Client: The target is a putative toxin-antitoxin system toxin component of the PIN family, from Candidatus Daviesbacteria.

Target sequence: MTKICLDSNIIISALLFDGKPEEILFMASGGDIETIISPSIIEEIKRNLINKFHRSDYETKKLISSVASISKIVIPKTKVKRVRYLPDNKILEAALEGKVDYIITGDKKHLLPVKEFRGIPIVTASQFIVILRSSDFSAKMPS

Starting nanobody: QVQLQESGGGLVQAGGSLRLSCAASGNFSSRRIRGWYRQAPGKEREFVAAINGDGDTIYADSVKGRFTISRDNAKNTVYLQMNSLKPEDTAVYYCASFFGEYWGQGTQVTVSS

Backbone model:
């Protein structure tokens, strides 16, 4: 089972819009992927849903419950020390604690240029879906 | 605003069939993932089926092989074809966006022995 950590904006996109992020969480709910989140990621989602997307406290709690119900919540014990100055070290801390296979982000400025953190690839939602399709295609291809 | 409206519920004999519809109106993308949920008296609401924008589906184990979810993007409508109905399928059936942002009012399905 593939383990992933998603940044807050990817999760918000999945909750509110159609697209690749929604597809990834759809696959997670089907049991093929395990999603890792942390209290810090939850708090950032909450702030954005309320302040940027103008959702009520009640609506926000319901949306958060939905993503939490298909996710494993981790509480990072160690601060990340070896990562360059990244705007979202909390994503890296959650990914490390969860021992994830991939970090999924749209952050072109800070996270994506790192490419890999402690052996964990950092990819876009689109790249992750290509990776999954390539694995399924290779596994099912007759010689 | 966004509204999800179910229809097609009713009373049916065990072994019979029903087709539920969920029409979306307002600003709701026809490609958003929609799901069917159900709630029997005295029980918690449970997942039944969902369909994504590309037509991929997931089903609860209790309905696999008997229920089929499908969609018509032109009508912004999702369907649940329910075959081989059993009394345990008796519930109020709700249409919802997959992560529960929007919910319909529900439609009653009653399966008699």
């Amino acid at each position: 089972m593939t383990k992933i950590c998603l940044d807050s904006n990817i999760i918000i996109s999945a909750l509110l819009f159609d697209g690749k992020p929604e597809e990834i969480l759809f696959m997670a709910s089907g049991g093929d992927i395990e999603t890792i989140i942390s209290p810090s990621i939850i708090e950032e989602i909450k702030r954005n849903l309320i302040n940027k997307f103008h959702r009520s406290d009640y609506e926000t709690k319901k949306l958060i419950s939905s993503v939490a119900s298909i996710s494993k919540i981790v509480i990072p014990k160690t601060k990340v020390k070896r990562v360059r100055y990244l705007p979202d070290n909390k994503i890296l801390e959650a990914a490390l604690e969860g021992k994830v296979d991939y970090i999924i982000t749209g952050d072109k400025k800070h996270l994506l240029p790192v490419k890999e953190f402690r052996g964990i690839p950092i990819v876009t939602a689109s790249q992750f879906i290509v990776i999954l399709r390539s694995s399924d295609f290779s596994a099912k291809m007759p010689s | 605003q966004v509204q999800l409206q179910e229809s097609g519920g009713g009373l049916v004999q065990a072994g019979g069939s029903l087709r539920l519809s969920c029409a979306a109106s307002g600003n709701f993308s026809s490609r958003r993932i929609r799901g069917w949920y159900r709630q029997a008296p005295g029980k918690e609401r449970e997942f039944v089926a969902a369909i994504n924008g590309d037509g991929d589906t997931i089903y609860a184990d209790s309905v696999k092989g008997r229920f089929t979810i499908s969609r018509d993007n032109a009508k912004n409508t999702v369907y649940l074809q329910m075959n081989s109905l059993k009394p345990e399928d008796t519930a109020v059936y709700y249409c919802a966006s997959f992560f529960g942002e929007y919910w319909g009012q529900g439609t009653q399905v009653t399966v008699s022995s």

Consultant: Every structure and binding outcome here is a computational prediction, not a measurement.

Client: Numbering sequentially along each chain, what does Asn52→Leu do in the nanobody's CDR2?

Consultant: The calculation disfavors it. Asn52 hydrogen-bonds to target Glu23 and rests against Phe26. Leucine touches both but cannot make that bond. The pose shifts and, despite some new contacts, CDR3 loses its hydrogen bond to target Ser66 and its salt bridge to Arg55. The starting design remains the running best.

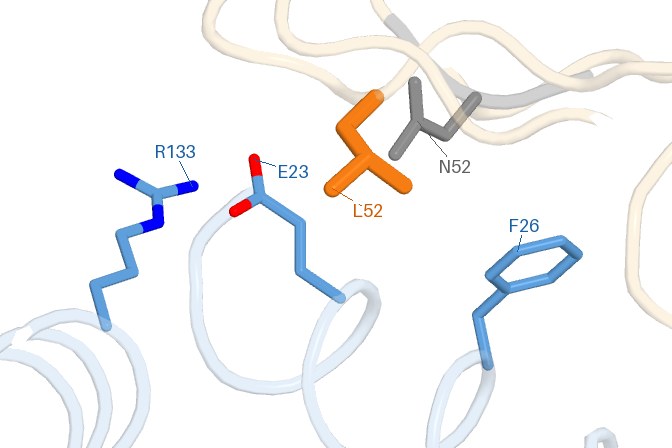
Asn52→Leu near target Glu23, Phe26 and Arg133, with the old side chain gray, the new one orange and target residues blue. Each close-up shows one of several predicted models, with close polar atoms joined by dashes; the text follows the consensus of the predictions, so the two can differ.

Client: What about Ala50→Asp, also in CDR2?

Consultant: It is strongly disfavored. Ala50 only grazes target Phe26, and with aspartate no reliable pose emerges. A charge may be hard to accommodate beside that aromatic ring.

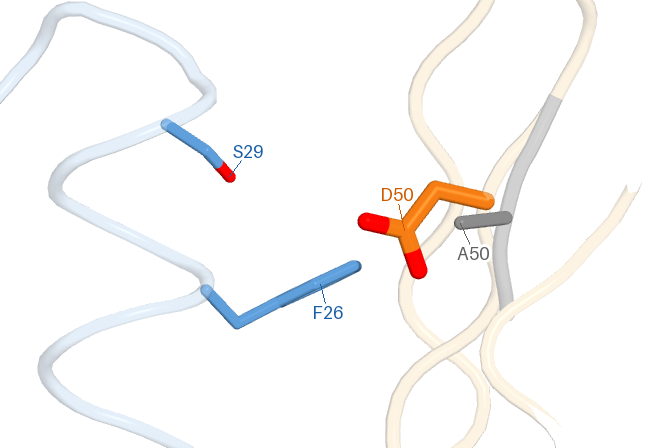
Ala50→Asp, overlaid on the earlier pose, near target Phe26 and Ser29.

Client: How does Ile33→Leu/Ile58→Thr fare?

Consultant: The calculation strongly disfavors this mutant. Ile33, in CDR1, lies against target Glu22 and Phe26 and bonds to Glu22 through its backbone. Ile58, in CDR2, also covers Phe26. The swaps change shape and polarity around that ring, but without a trustworthy pose I cannot blame either alone.

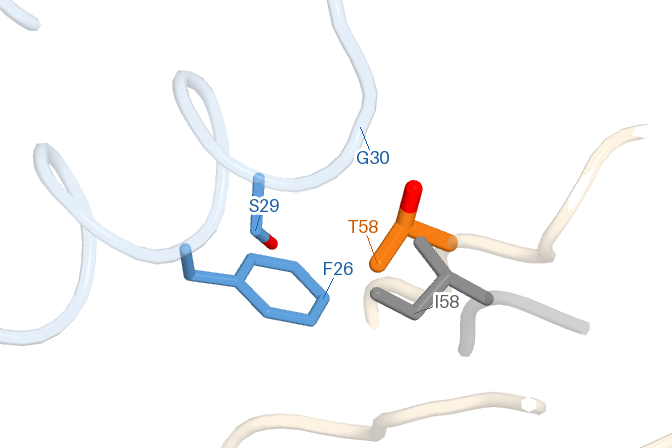
Ile58→Thr near target Phe26, Ser29 and Gly30.

Client: And Arg32→Val in CDR1?

Consultant: Heavily disfavored, with no dependable placement on the target. Arg32 hydrogen-bonds to the backbone of target Leu15 and Leu16 and lies along Leu16 and Asp18. Valine lacks both the reach and the side-chain donors, which probably explains the loss.

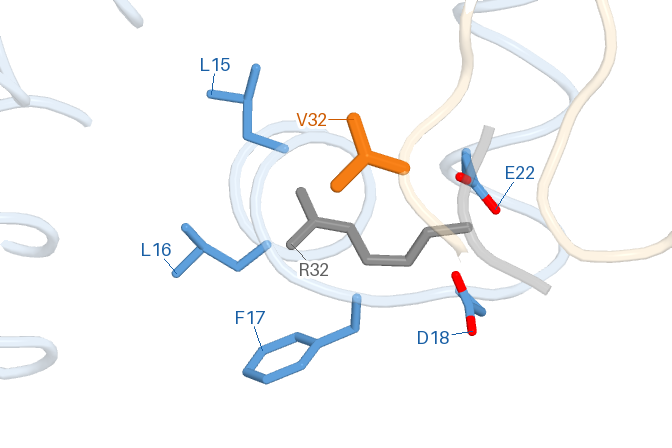
Arg32→Val near target Leu15, Leu16, Phe17, Asp18 and Glu22.

Client: What happens with Phe99→Leu in CDR3?

Consultant: The calculation favors it, and it becomes the running best. Phe99 sits in a largely hydrophobic patch formed by target Ala14, Leu15, Leu25, Ser66 and Ile70. Leucine gives up Ala14 and Ile70 but keeps the rest, including its backbone hydrogen bond to Ser66.

Elsewhere, binder Arg32 gains a salt bridge to target Glu22, Ile58 reaches target Gly30, and Phe98 meets target Leu25. The smaller side chain may let the whole nanobody settle better.

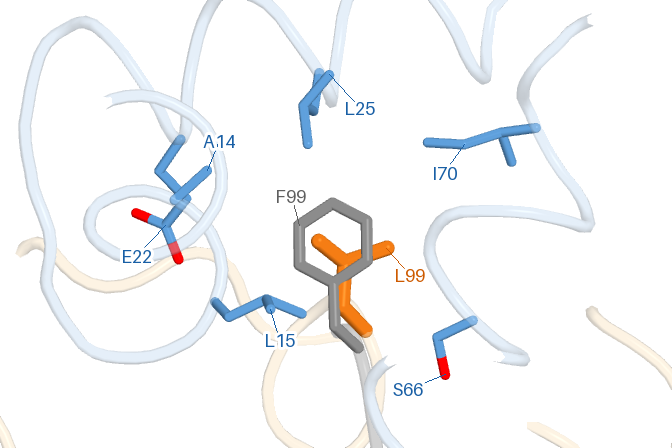
Phe99→Leu near target Ala14, Leu15, Glu22, Leu25, Ser66 and Ile70.

Client: With Leu99 carried forward, what about Ser29→Gly/Ile33→Leu?

Consultant: That pair is strongly disfavored and yields no convincing complex. Glycine removes the hydroxyl that binder Ser29, in CDR1, offers target Asp18, while leucine alters the branching against target Glu22 and Phe26. Either could matter.

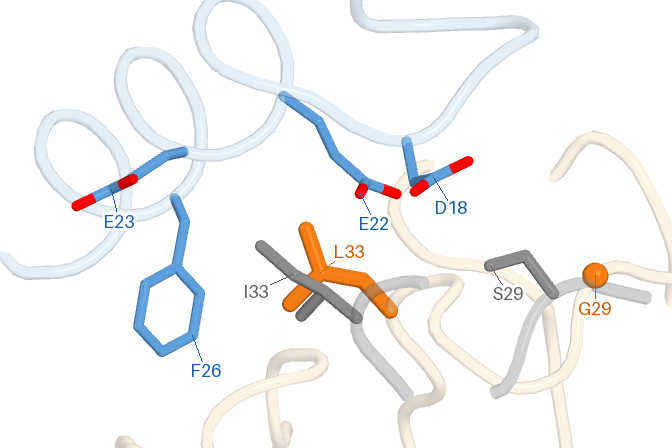
Ser29→Gly/Ile33→Leu near target Asp18, Glu22, Glu23 and Phe26.

Client: And Ile51→Leu/Gly100→Arg?

Consultant: The calculation comes down heavily against it, leaving the pose uncertain. Ile51 in CDR2 just brushes target Phe26, as Gly100 in CDR3 does target Leu63. Such faint contacts don't explain the result, though replacing glycine could strain or crowd the loop.

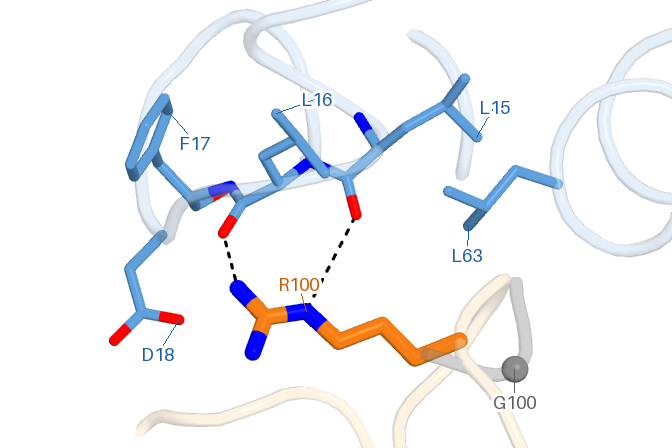
Gly100→Arg near target Leu15, Leu16, Phe17, Asp18 and Leu63.

Client: What comes of Ala50→Gly/Ile58→Lys?

Consultant: It is disfavored by a wide margin, with no credible pose. Binder Ile58 now covers target Phe26, Ser29 and Gly30. Lysine brings a charge to that uncharged surface, and glycine removes the methyl near Phe26. Their effects cannot be separated.

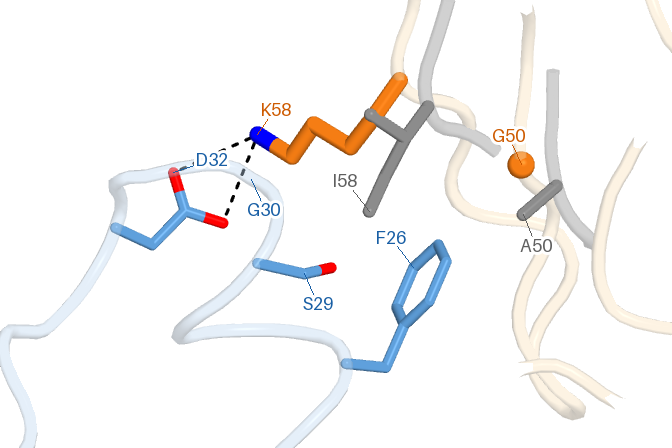
Ala50→Gly/Ile58→Lys near target Phe26, Ser29, Gly30 and Asp32.

Client: How about Ile33→Val/Asp56→Ser?

Consultant: This mutant is strongly disfavored, and its placement is unreliable. Asp56, in CDR2, touches target Phe26 and sits near the like-charged Glu23, so serine might relieve repulsion. Both swaps shorten side chains against Phe26, however, and lost packing may outweigh any relief.

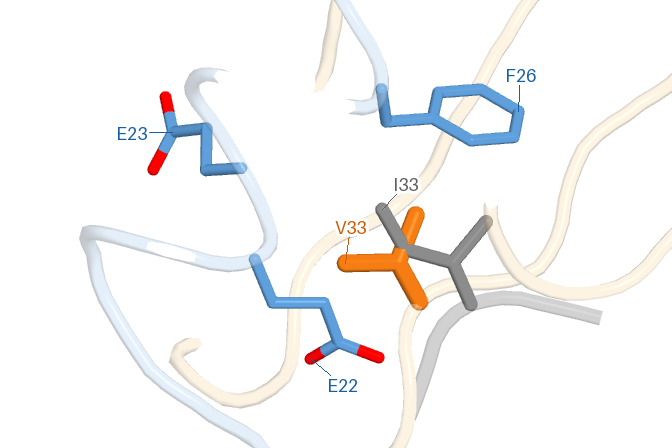
Ile33→Val near target Glu22, Glu23 and Phe26.

Client: What does the nanobody's Ser29→Asp do?

Consultant: The calculation strongly disfavors it. Aspartate still touches target Asp18, but serine's hydrogen bond gives way to neighboring negative charges. Repulsion is the likely cost.

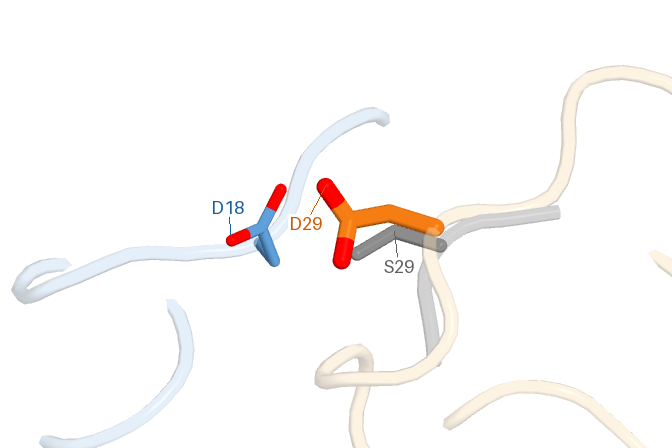
Ser29→Asp beside target Asp18.

Client: And Arg32→Asn?

Consultant: Strongly disfavored. Asparagine hardly reaches target Asp18 and loses arginine's bonds to the Leu15 and Leu16 backbone, along with the Glu22 salt bridge. The pose moves, and binder Ser29 loses its bond to Asp18. Together with the valine result, this suggests the site needs length and positive charge as well as polarity.

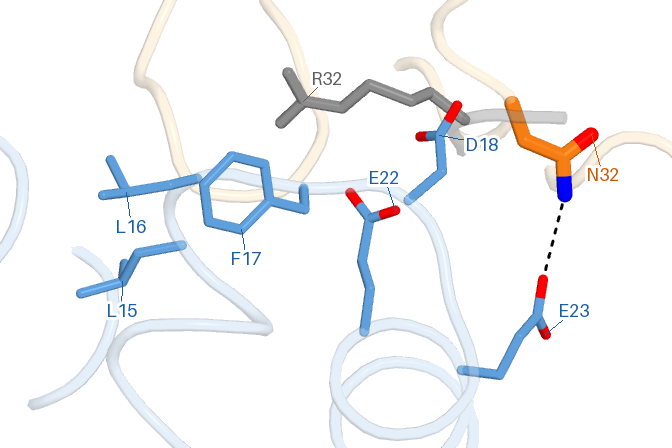
Arg32→Asn near target Leu15, Leu16, Phe17, Asp18, Glu22 and Glu23.

Client: How does Asn52→Leu behave now that Leu99 is present?

Consultant: Here it is heavily disfavored. Leucine retains target Phe26 but loses Glu23 altogether. As the pose shifts, binder Ile58, Phe98 and Leu99 lose contact with target Gly30, Ser29 and Leu15, respectively. In both backgrounds, asparagine's hydrogen bond appears to help position the nanobody.

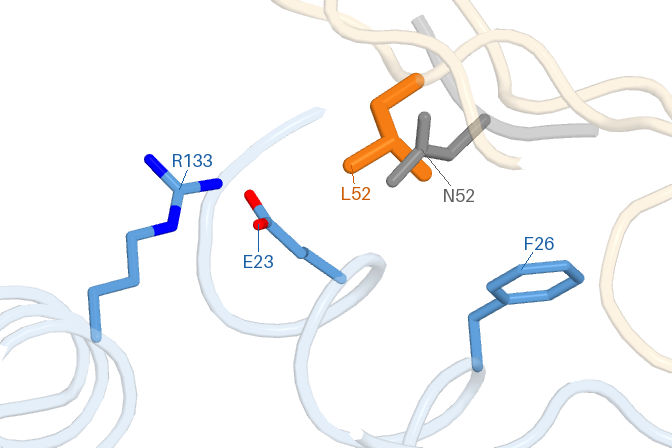
Asn52→Leu near target Glu23, Phe26 and Arg133.

Client: What about Ile33→Asn/Glu101→Val?

Consultant: The calculation weighs strongly against it. Asn33 still touches target Glu22 and Phe26 but loses the backbone bond to Glu22. In CDR3, Val101 keeps glutamate's contact with target Leu16 but cannot form its salt bridge to Arg55. Binder Leu99 also loses its bond to target Ser66. These polar losses plausibly add up, though neither swap is isolated.

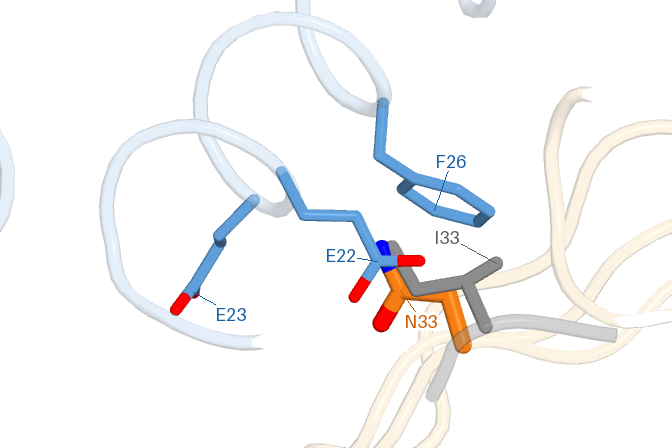
Ile33→Asn near target Glu22, Glu23 and Phe26.

Client: And Leu99→Tyr?

Consultant: It is strongly disfavored. Tyrosine keeps leucine's contacts and adds a hydrogen bond to the backbone of target Phe26. However, binder Asn52 loses its bond to target Glu23, while Phe98 and Glu101 come away from target Leu25 and Leu16. As with phenylalanine, an aromatic ring here seems to compromise the fit elsewhere.

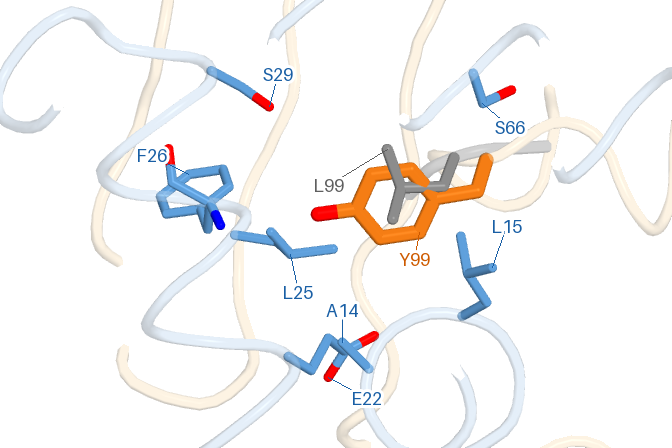
Leu99→Tyr near target Ala14, Leu15, Glu22, Leu25, Phe26, Ser29 and Ser66.

Client: How does Ile33→His/Thr57→Leu turn out?

Consultant: Disfavored by a large margin, with no well-defined pose. Histidine puts a polar ring where isoleucine fits against target Glu22 and Phe26, while Thr57 in CDR2 only skims Phe26. Every mutant that changes Ile33 fares poorly, making it a suspect, but each carries another swap.

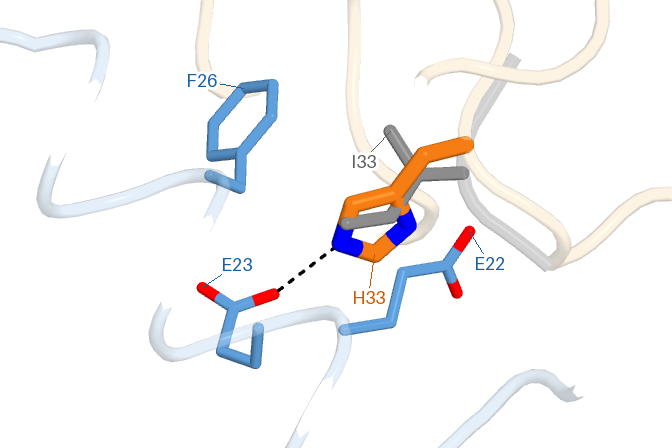
Ile33→His near target Glu22, Glu23 and Phe26.

Client: What about Asp56→Arg/Ile58→Leu?

Consultant: The calculation favors it, making it the running best. Arg56 keeps the contact with target Phe26, removes the like-charge pairing with Glu23 and forms a salt bridge to target Asp32. Leu58 stays against target Phe26 and Gly30 but loses target Ser29. Better charge matching is a plausible reason, though the gain belongs to the pair.

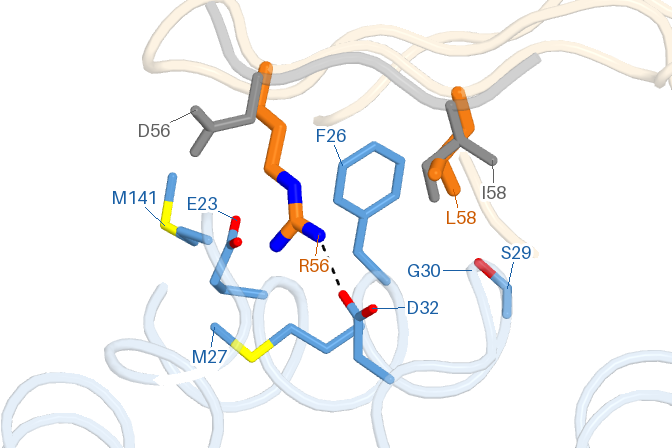
Asp56→Arg/Ile58→Leu near target Glu23, Phe26, Met27, Ser29, Gly30, Asp32 and Met141.

Client: Which design is best overall?

Consultant: The one carrying Asp56→Arg/Ile58→Leu/Phe99→Leu. The calculation strongly favors it over the start and models its interface with confidence.

Final nanobody: QVQLQESGGGLVQAGGSLRLSCAASGNFSSRRIRGWYRQAPGKEREFVAAINGDGRTLYADSVKGRFTISRDNAKNTVYLQMNSLKPEDTAVYYCASFLGEYWGQGTQVTVSS

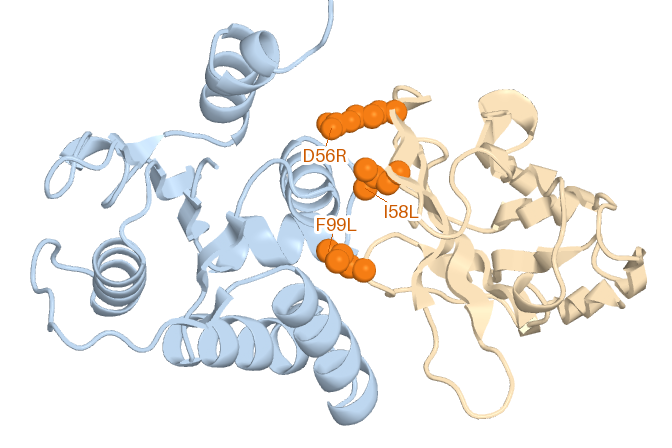
The whole final complex, with the target pale blue, the binder pale orange and side chains that differ from the start as orange spheres.

Client: So what does this target want from a binder?

Consultant: The predictions favor hydrophobic cover for target Phe26, supplied by binder Ile33, Leu58 and Phe98. At binder position 99, they prefer leucine to an aromatic ring against target Leu15, Leu25 and Ser66.

Around that core, they favor partners for the target's charges. Binder Arg32 reaches target Glu22 and the Leu15 and Leu16 backbone, while binder Ser29 and Asn52 hydrogen-bond to target Asp18 and Glu23. Binder Arg56 pairs with target Asp32, and Glu101 with target Arg55. The preferences at binder positions 33, 56, 58 and 101 are less certain because they come from paired swaps, and Phe98 is never varied.

The predictions argue against aspartate at binder position 29 or 50, shortening Arg32, replacing Asn52 with leucine, and adding a local bond at the expense of the surrounding fit.